# Designing a nanobody against MobC

The target is the plasmid mobilization relaxosome protein MobC from Bacteroidales.

Target sequence: MTLTKRISKHGRKPKPEWQRLRNEIKLHLDDGNYAVVKDMAREAGLSLNKFITRAVMGATIRKALTEEEYSMVRSLQGIANNLNQLARCANGMGFDTVASKVDSLLTTTLGLLSKFRM

Starting nanobody, numbered sequentially along the chain: QVQLVESGGGLVQAGDSLRLSCAASGRTNLVLGMGWFRQAPGKERERVASIRVVDGRTDYADSVKGRFTISRDNAKRTLYLQMNTLKPEDTAVYYCAAEDVNFQFYWGQGTQVTVSS

Folding the sequences together gives this model.
Amino acid sequence: MTLTKRISKHGRKPKPEWQRLRNEIKLHLDDGNYAVVKDMAREAGLSLNKFITRAVMGATIRKALTEEEYSMVRSLQGIANNLNQLARCANGMGFDTVASKVDSLLTTTLGLLSKFRM
Amino acid sequence: QVQLVESGGGLVQAGDSLRLSCAASGRTNLVLGMGWFRQAPGKERERVASIRVVDGRTDYADSVKGRFTISRDNAKRTLYLQMNTLKPEDTAVYYCAAEDVNFQFYWGQGTQVTVSS
């Protein structure tokens, strides 16, 4: 299906420049999927445009990791575990400066891992 | 492994506020994120709010935005959910969840929240 026109039929006063709906995206759906999407929009009480926009803006798309990215994740997981063990050791020995540096590295490592989840 | 214990649930009136707590123990230094989920009778468990450990970035379900606030104690072992302007549709069992560095999820036992009209 090609959406050839925006659905709005109202002569509304202009929104602020940044809120105006100026960008067009064309979607091509087979007949079955089009019927399903049309029915879903109707059941939601939304125009097709509003339904698709809301669904896309609310969707969570899980990113597929490459083999290289999986290898990096495994390495980071190992580093995090090792850093946690080093921090426990440094704290147990009273090496406060070392423990602080290790905790900082652990925080950085956790930050990198978090990027693969969001 | 991470252990999570929720508390603070109860019966309240519509419009009231309630604060849930989640005490975390175990390997908490290896947790990437925490959150609150809820499950009403006959419905699937849904995400309510989440917080990223490294930077405190939060995310909320649309149905609770502006009413609920997720936070963590500075000691980083307790997760909170402040629930304001409660509605009957907020009635559910609320679960604390954590995701560790291996992307494994851990769940608490849940605490019942009931909001009467």

All structures and changes in binding described here are computed predictions, and none has been checked by experiment.

## The CDR3 and CDR1 contacts

Problem: Trial 1 makes E99N in CDR3, where the nanobody's glutamate packs against target R117 and forms a salt bridge with it. Can a neutral amide stand in?

Solution: The variant ranks far worse, with no reliable bound structure. Asparagine is shorter and uncharged, so the loss of the salt bridge is a likely cause.

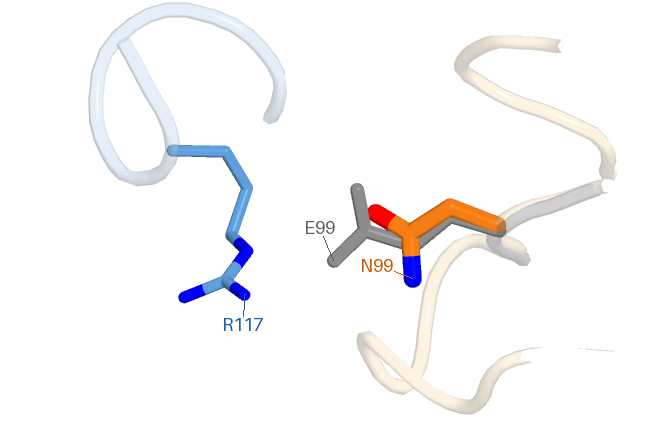
E99N near target R117, overlaid on the parent pose, with the old side chain gray, the new one orange and the target blue. The close-ups each come from a single predicted structure, whose polar contacts are dashed; the text goes by what most predictions agree on, which may be fewer bonds.

Problem: Trial 2 makes N29R in CDR1, where asparagine only grazes target N84, L106 and L110. What does a long, positive side chain do?

Solution: Predicted binding is improved, and N29R enters the parent sequence, the best design so far. Arginine lies against target N84, A87 and L106 and forms a salt bridge with D103, probably thanks to its reach. Elsewhere, the nanobody's F103 gains target F116, while its E99 stops packing on target R117.

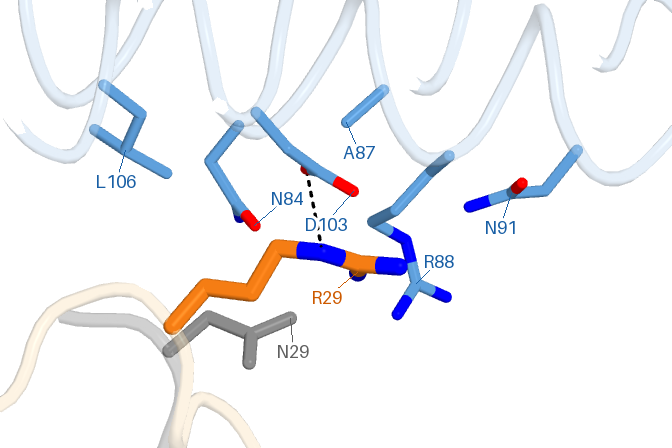
N29R with target N84, A87, D103 and L106.

Problem: Trial 3 makes G33A in CDR1, at a glycine with no lasting target contact. Does one methyl group matter?

Solution: It ranks better and is kept. Alanine only brushes target R117, but the nanobody's E99 packs against that arginine again. The methyl may steady the local backbone.

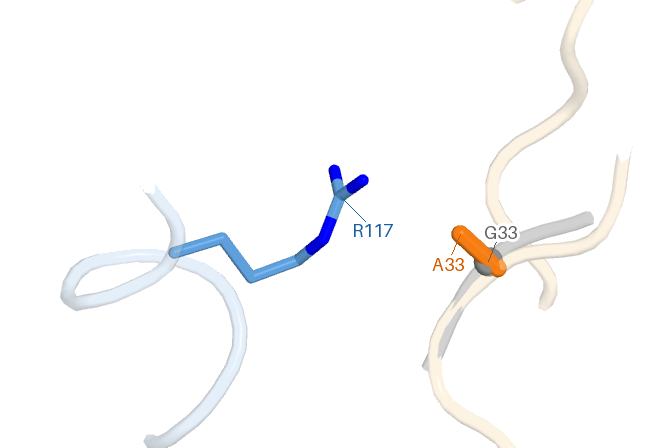
G33A beside target R117.

Problem: Trial 4 makes F103L in CDR3, whose phenylalanine rests on target V73, F116 and R117. Will another hydrophobic residue serve?

Solution: Predicted binding is greatly reduced, and the model cannot place the nanobody with confidence. Leucine probably lacks the broad, flat surface needed to span this patch.

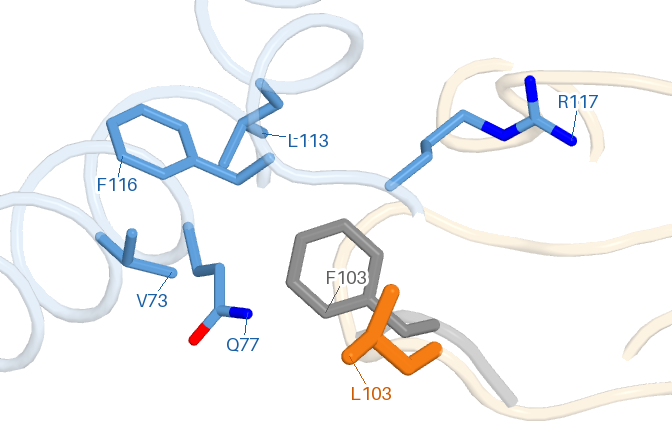
F103L overlaid on the parent pose, with target V73, F116 and R117.

Problem: Trial 5 makes L30Q in CDR1, where leucine sits against target A80 and N84. How does a polar replacement fare?

Solution: This variant ranks far worse and yields no dependable complex. Burying an amide costs its hydrogen bonds to water, which may explain the result.

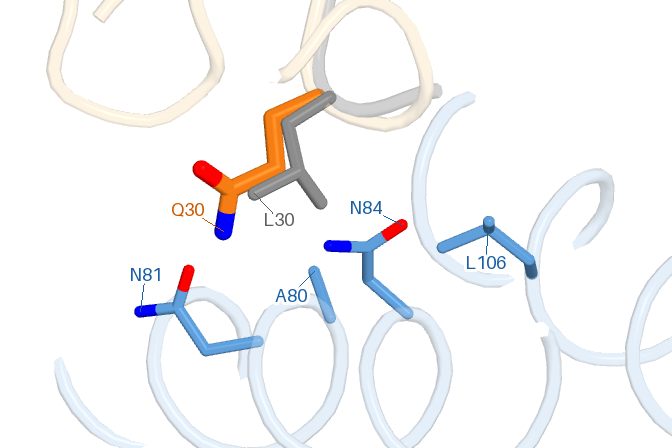
L30Q overlaid on the parent pose, with target A80, N81 and N84.

Problem: Trial 6 makes E99D+V101T in CDR3. Glutamate packs and pairs with target R117, while valine touches target L113 and hydrogen-bonds to Q77 through its backbone. What do these conservative mutations do together?

Solution: They rank far worse. The salt bridge and the contacts of position 101 survive, but D99 no longer packs on target R117, the pose moves, and the nanobody's L32 loses target L113. The shorter acid may pull the interface out of position, though this trial cannot separate the mutations.

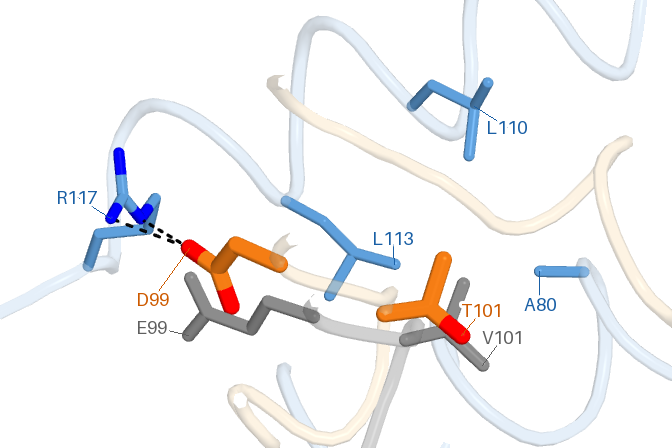
E99D+V101T with target L110, L113 and R117.

## The CDR1 and CDR2 side of the site

Problem: Trial 7 makes R29H, replacing the arginine that lies along target N84, A87 and L106. Can a ring cover that surface?

Solution: Predicted binding is reduced. Histidine barely reaches target N84, L106 and L110, much like the original asparagine, which suggests that length matters here.

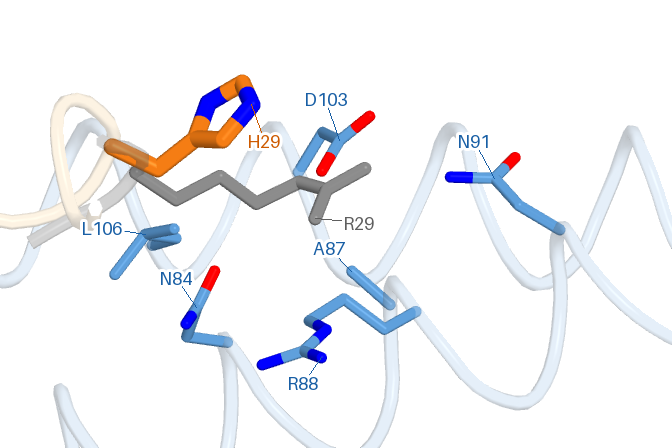
R29H with target N84, A87, D103 and L106.

Problem: Trial 8 makes R52S+V54T in CDR2. Arginine skims target S114 and R117, and valine rests on target G111. What follows when both become hydroxyl residues?

Solution: Predicted binding is essentially unchanged, so the parent sequence stays. S52 has no steady contact, while T54 packs on target L110 and G111. The mutations could each be harmless or could offset one another.

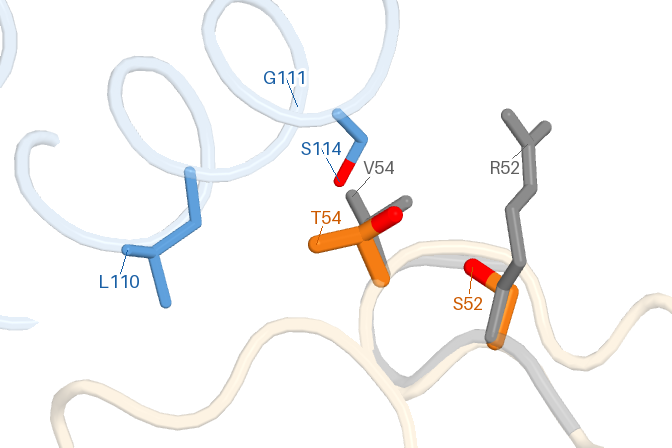
R52S+V54T with target L110, G111 and S114, the parent overlaid on the new pose.

Problem: Trial 9 makes R29L+L32D in CDR1. Arginine contacts target N84, A87 and L106, and leucine contacts target L110, L113 and R117. Can charge and hydrophobicity trade places?

Solution: The pair ranks far worse, and no convincing pose emerges. An aspartate against the target's leucines is a plausible cause, but so is the loss of the arginine.

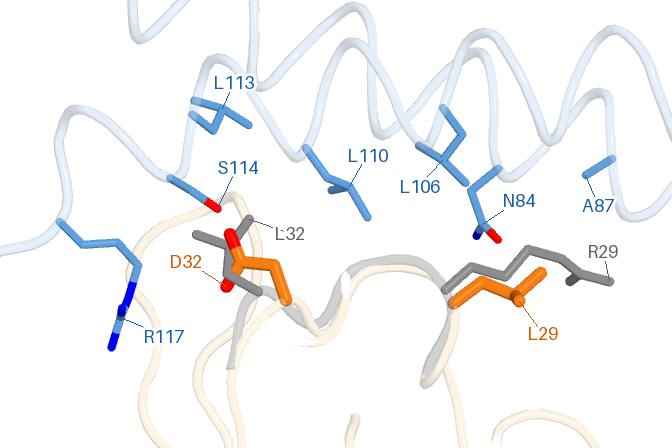
R29L+L32D overlaid on the parent pose, with target N84, L106, L110, L113 and R117.

Problem: Trial 10 makes V54S, at the valine lying on target G111. What does a smaller, polar residue do?

Solution: It ranks better and joins the parent sequence. Serine packs on target L110 instead. Glycine leaves the target's helix backbone exposed, and a small side chain may let CDR2 settle more comfortably beside it.

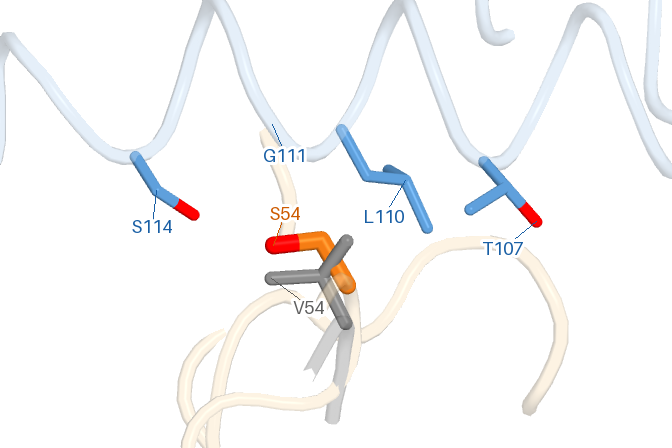
V54S with target T107, L110 and G111.

Problem: Trial 11 makes L30R, where leucine now contacts target A80, N81 and N84. Does arginine suit these neighbors?

Solution: Predicted binding is sharply reduced. Arginine hydrogen-bonds to target N81 and keeps N84 but leaves A80, and the nanobody's L32 loses target R117. Together with L30Q, this suggests that the position needs nonpolar packing.

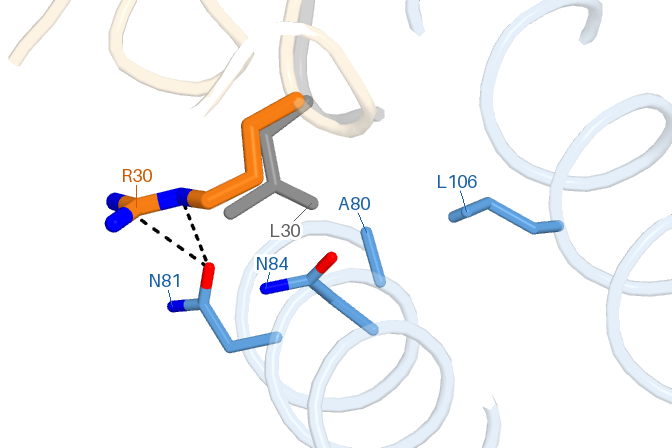
L30R with target A80, N81 and N84.

Problem: Trial 12 makes R27I in CDR1, at an arginine in only faint contact with target N84. How free is this position to change?

Solution: The variant ranks far worse, with no trustworthy docked structure. So light a contact does not explain this, although an effect on loop shape is possible.

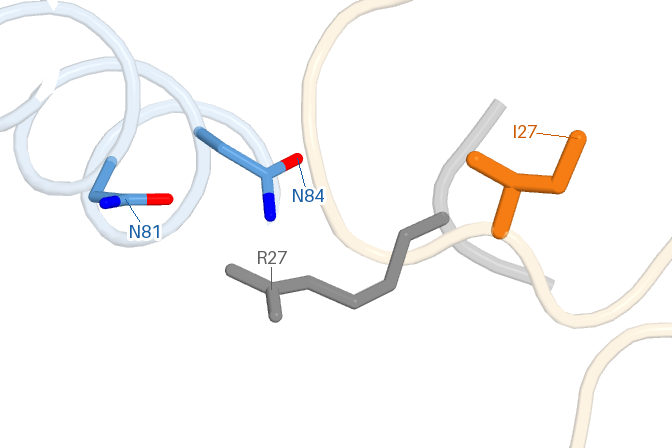
R27I overlaid on the parent pose, with target N81 and N84.

Problem: Trial 13 makes V31L in CDR1, where valine just brushes target L110. Does extra length make a difference?

Solution: Predicted binding is about the same, and the mutation is not kept. Leucine touches target L110 just as lightly, so this side chain probably contributes little to the interface.

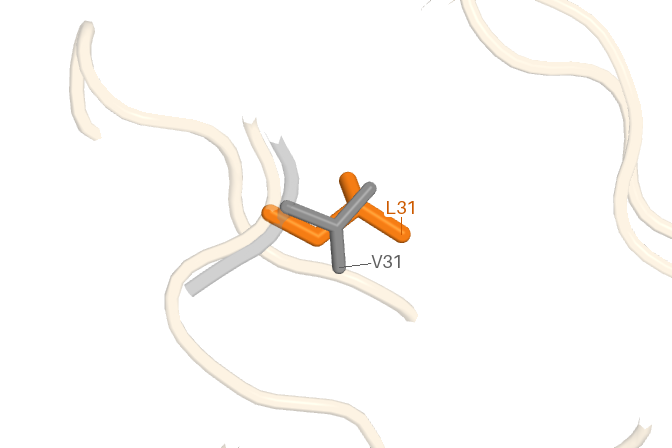
V31L, with no target residue near enough to draw.

## Around target L113 and R117

Problem: Trial 14 makes E99D alone, shortening the acid that packs and pairs with target R117. Is the same charge enough?

Solution: It ranks worse, although both the packing and the salt bridge remain. The contacts do not explain the drop, but glutamate's extra carbon may allow better geometry.

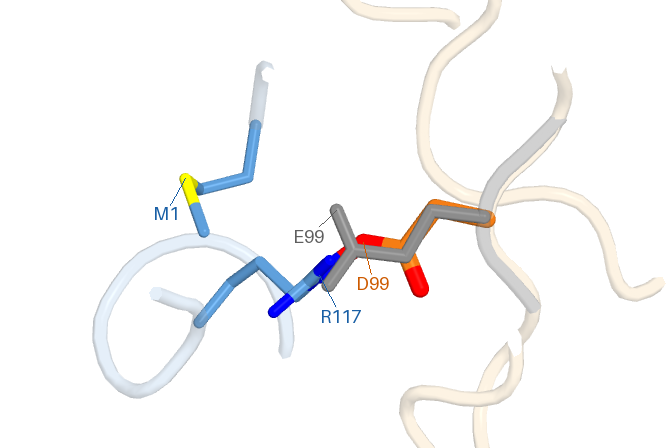
E99D with target M1 and R117, the parent overlaid on the new pose.

Problem: Trial 15 makes A33E, at the alanine that grazes target R117. What does another acid do here?

Solution: Predicted binding is reduced, even though E33 packs on target R117 and forms a salt bridge. The added bulk or repulsion from the nanobody's E99 may outweigh that gain.

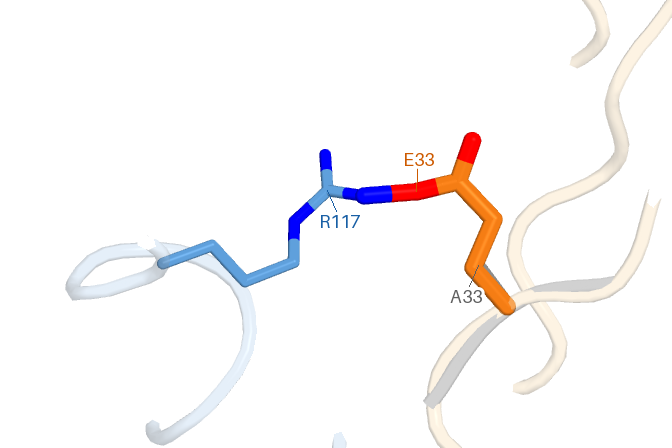
A33E with target R117, the parent overlaid on the new pose.

Problem: Trial 16 makes V101T alone. Valine packs on target L113 and has a backbone hydrogen bond to target Q77. Does a hydroxyl alter things?

Solution: The ranking is effectively unchanged, and the parent sequence stays. Threonine keeps both contacts, probably because it shares valine's branched shape. This points to E99D, perhaps worsened by the pairing, as the trouble in trial 6.

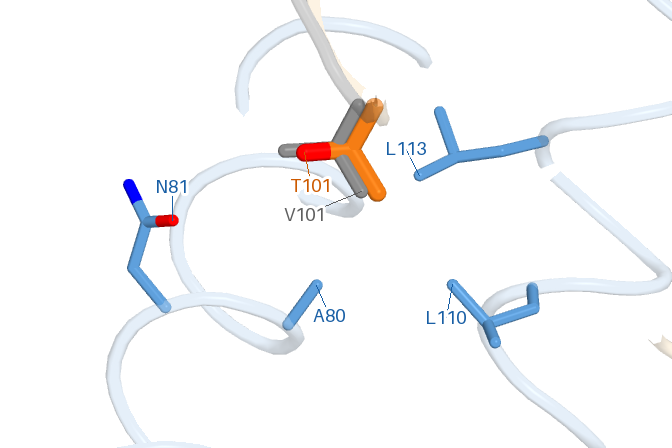
V101T with target A80, L110 and L113.

Problem: Trial 17 makes R52Q+V101T. Arginine now packs on target S114, and valine contacts target Q77 and L113. How does the combination fare?

Solution: Predicted binding is improved, and both mutations are carried forward. Q52 keeps target S114 and adds a hydrogen bond to R117, while T101 retains valine's contacts. Since V101T alone made no difference, R52Q probably drives the gain, replacing a like charge near target R117 with a hydrogen-bond acceptor.

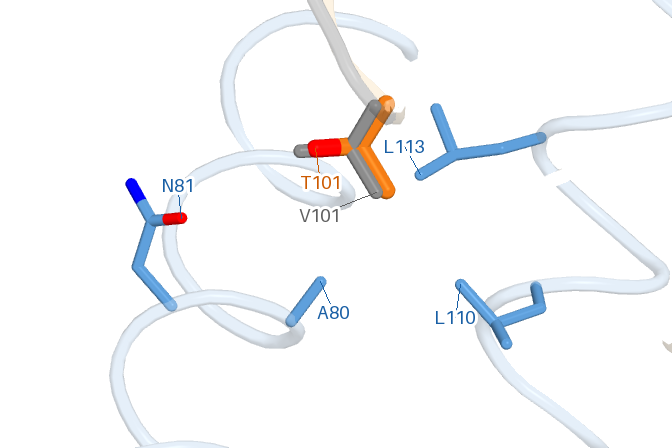
The V101T mutation of this pair, with target A80, L110 and L113.

Problem: Trial 18 makes S54M, at the serine resting on target L110. What does a long, hydrophobic side chain do?

Solution: It ranks far worse and is dropped. Methionine packs on target T107 and L110, but the nanobody's Q52 loses both target S114 and R117. The bulk probably displaces CDR2, consistent with serine outranking valine.

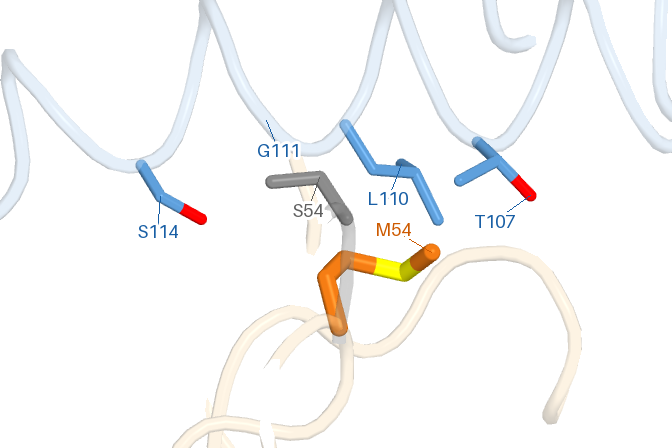
S54M with target T107, L110, G111 and S114.

## What MobC wants from a binder

The best design carries N29R+G33A+R52Q+V54S+V101T. It ranks far better than the starting nanobody, and its interface is predicted with confidence.

Final sequence: QVQLVESGGGLVQAGDSLRLSCAASGRTRLVLAMGWFRQAPGKERERVASIQVSDGRTDYADSVKGRFTISRDNAKRTLYLQMNTLKPEDTAVYYCAAEDTNFQFYWGQGTQVTVSS

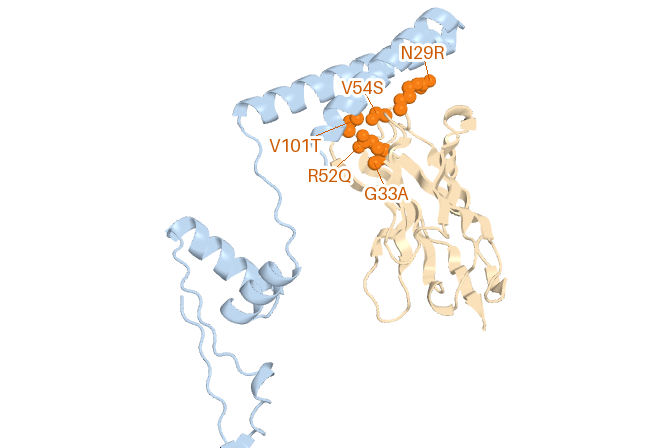
The final complex, with the target pale blue, the nanobody pale orange and the mutated side chains as orange spheres.

The predictions favor a nanobody that surrounds target R117 with complementary side chains: glutamate at 99 for the salt bridge, glutamine at 52 for a hydrogen bond, and a compact alanine at 33.

Along the target's helices, they favor leucine at 30 against A80 and N84, and an aromatic ring at 103 against V73, F116 and R117. Leucine at 32 covers target L110 and L113, though it was never changed alone. Position 29 suits a long arginine that reaches target D103, and 54 a small serine beside target L110. At 101, valine or threonine packs on target L113 while the backbone bonds to Q77.

The predictions argue against polar residues at 30, bulk at 54, an acid at 33, and shortening or neutralizing the nanobody's E99. Its R27 is also best left in place despite its faint contact. A new hydrogen bond or salt bridge does not by itself improve predicted binding, and the gains here tend to come where the neighboring contacts largely survive.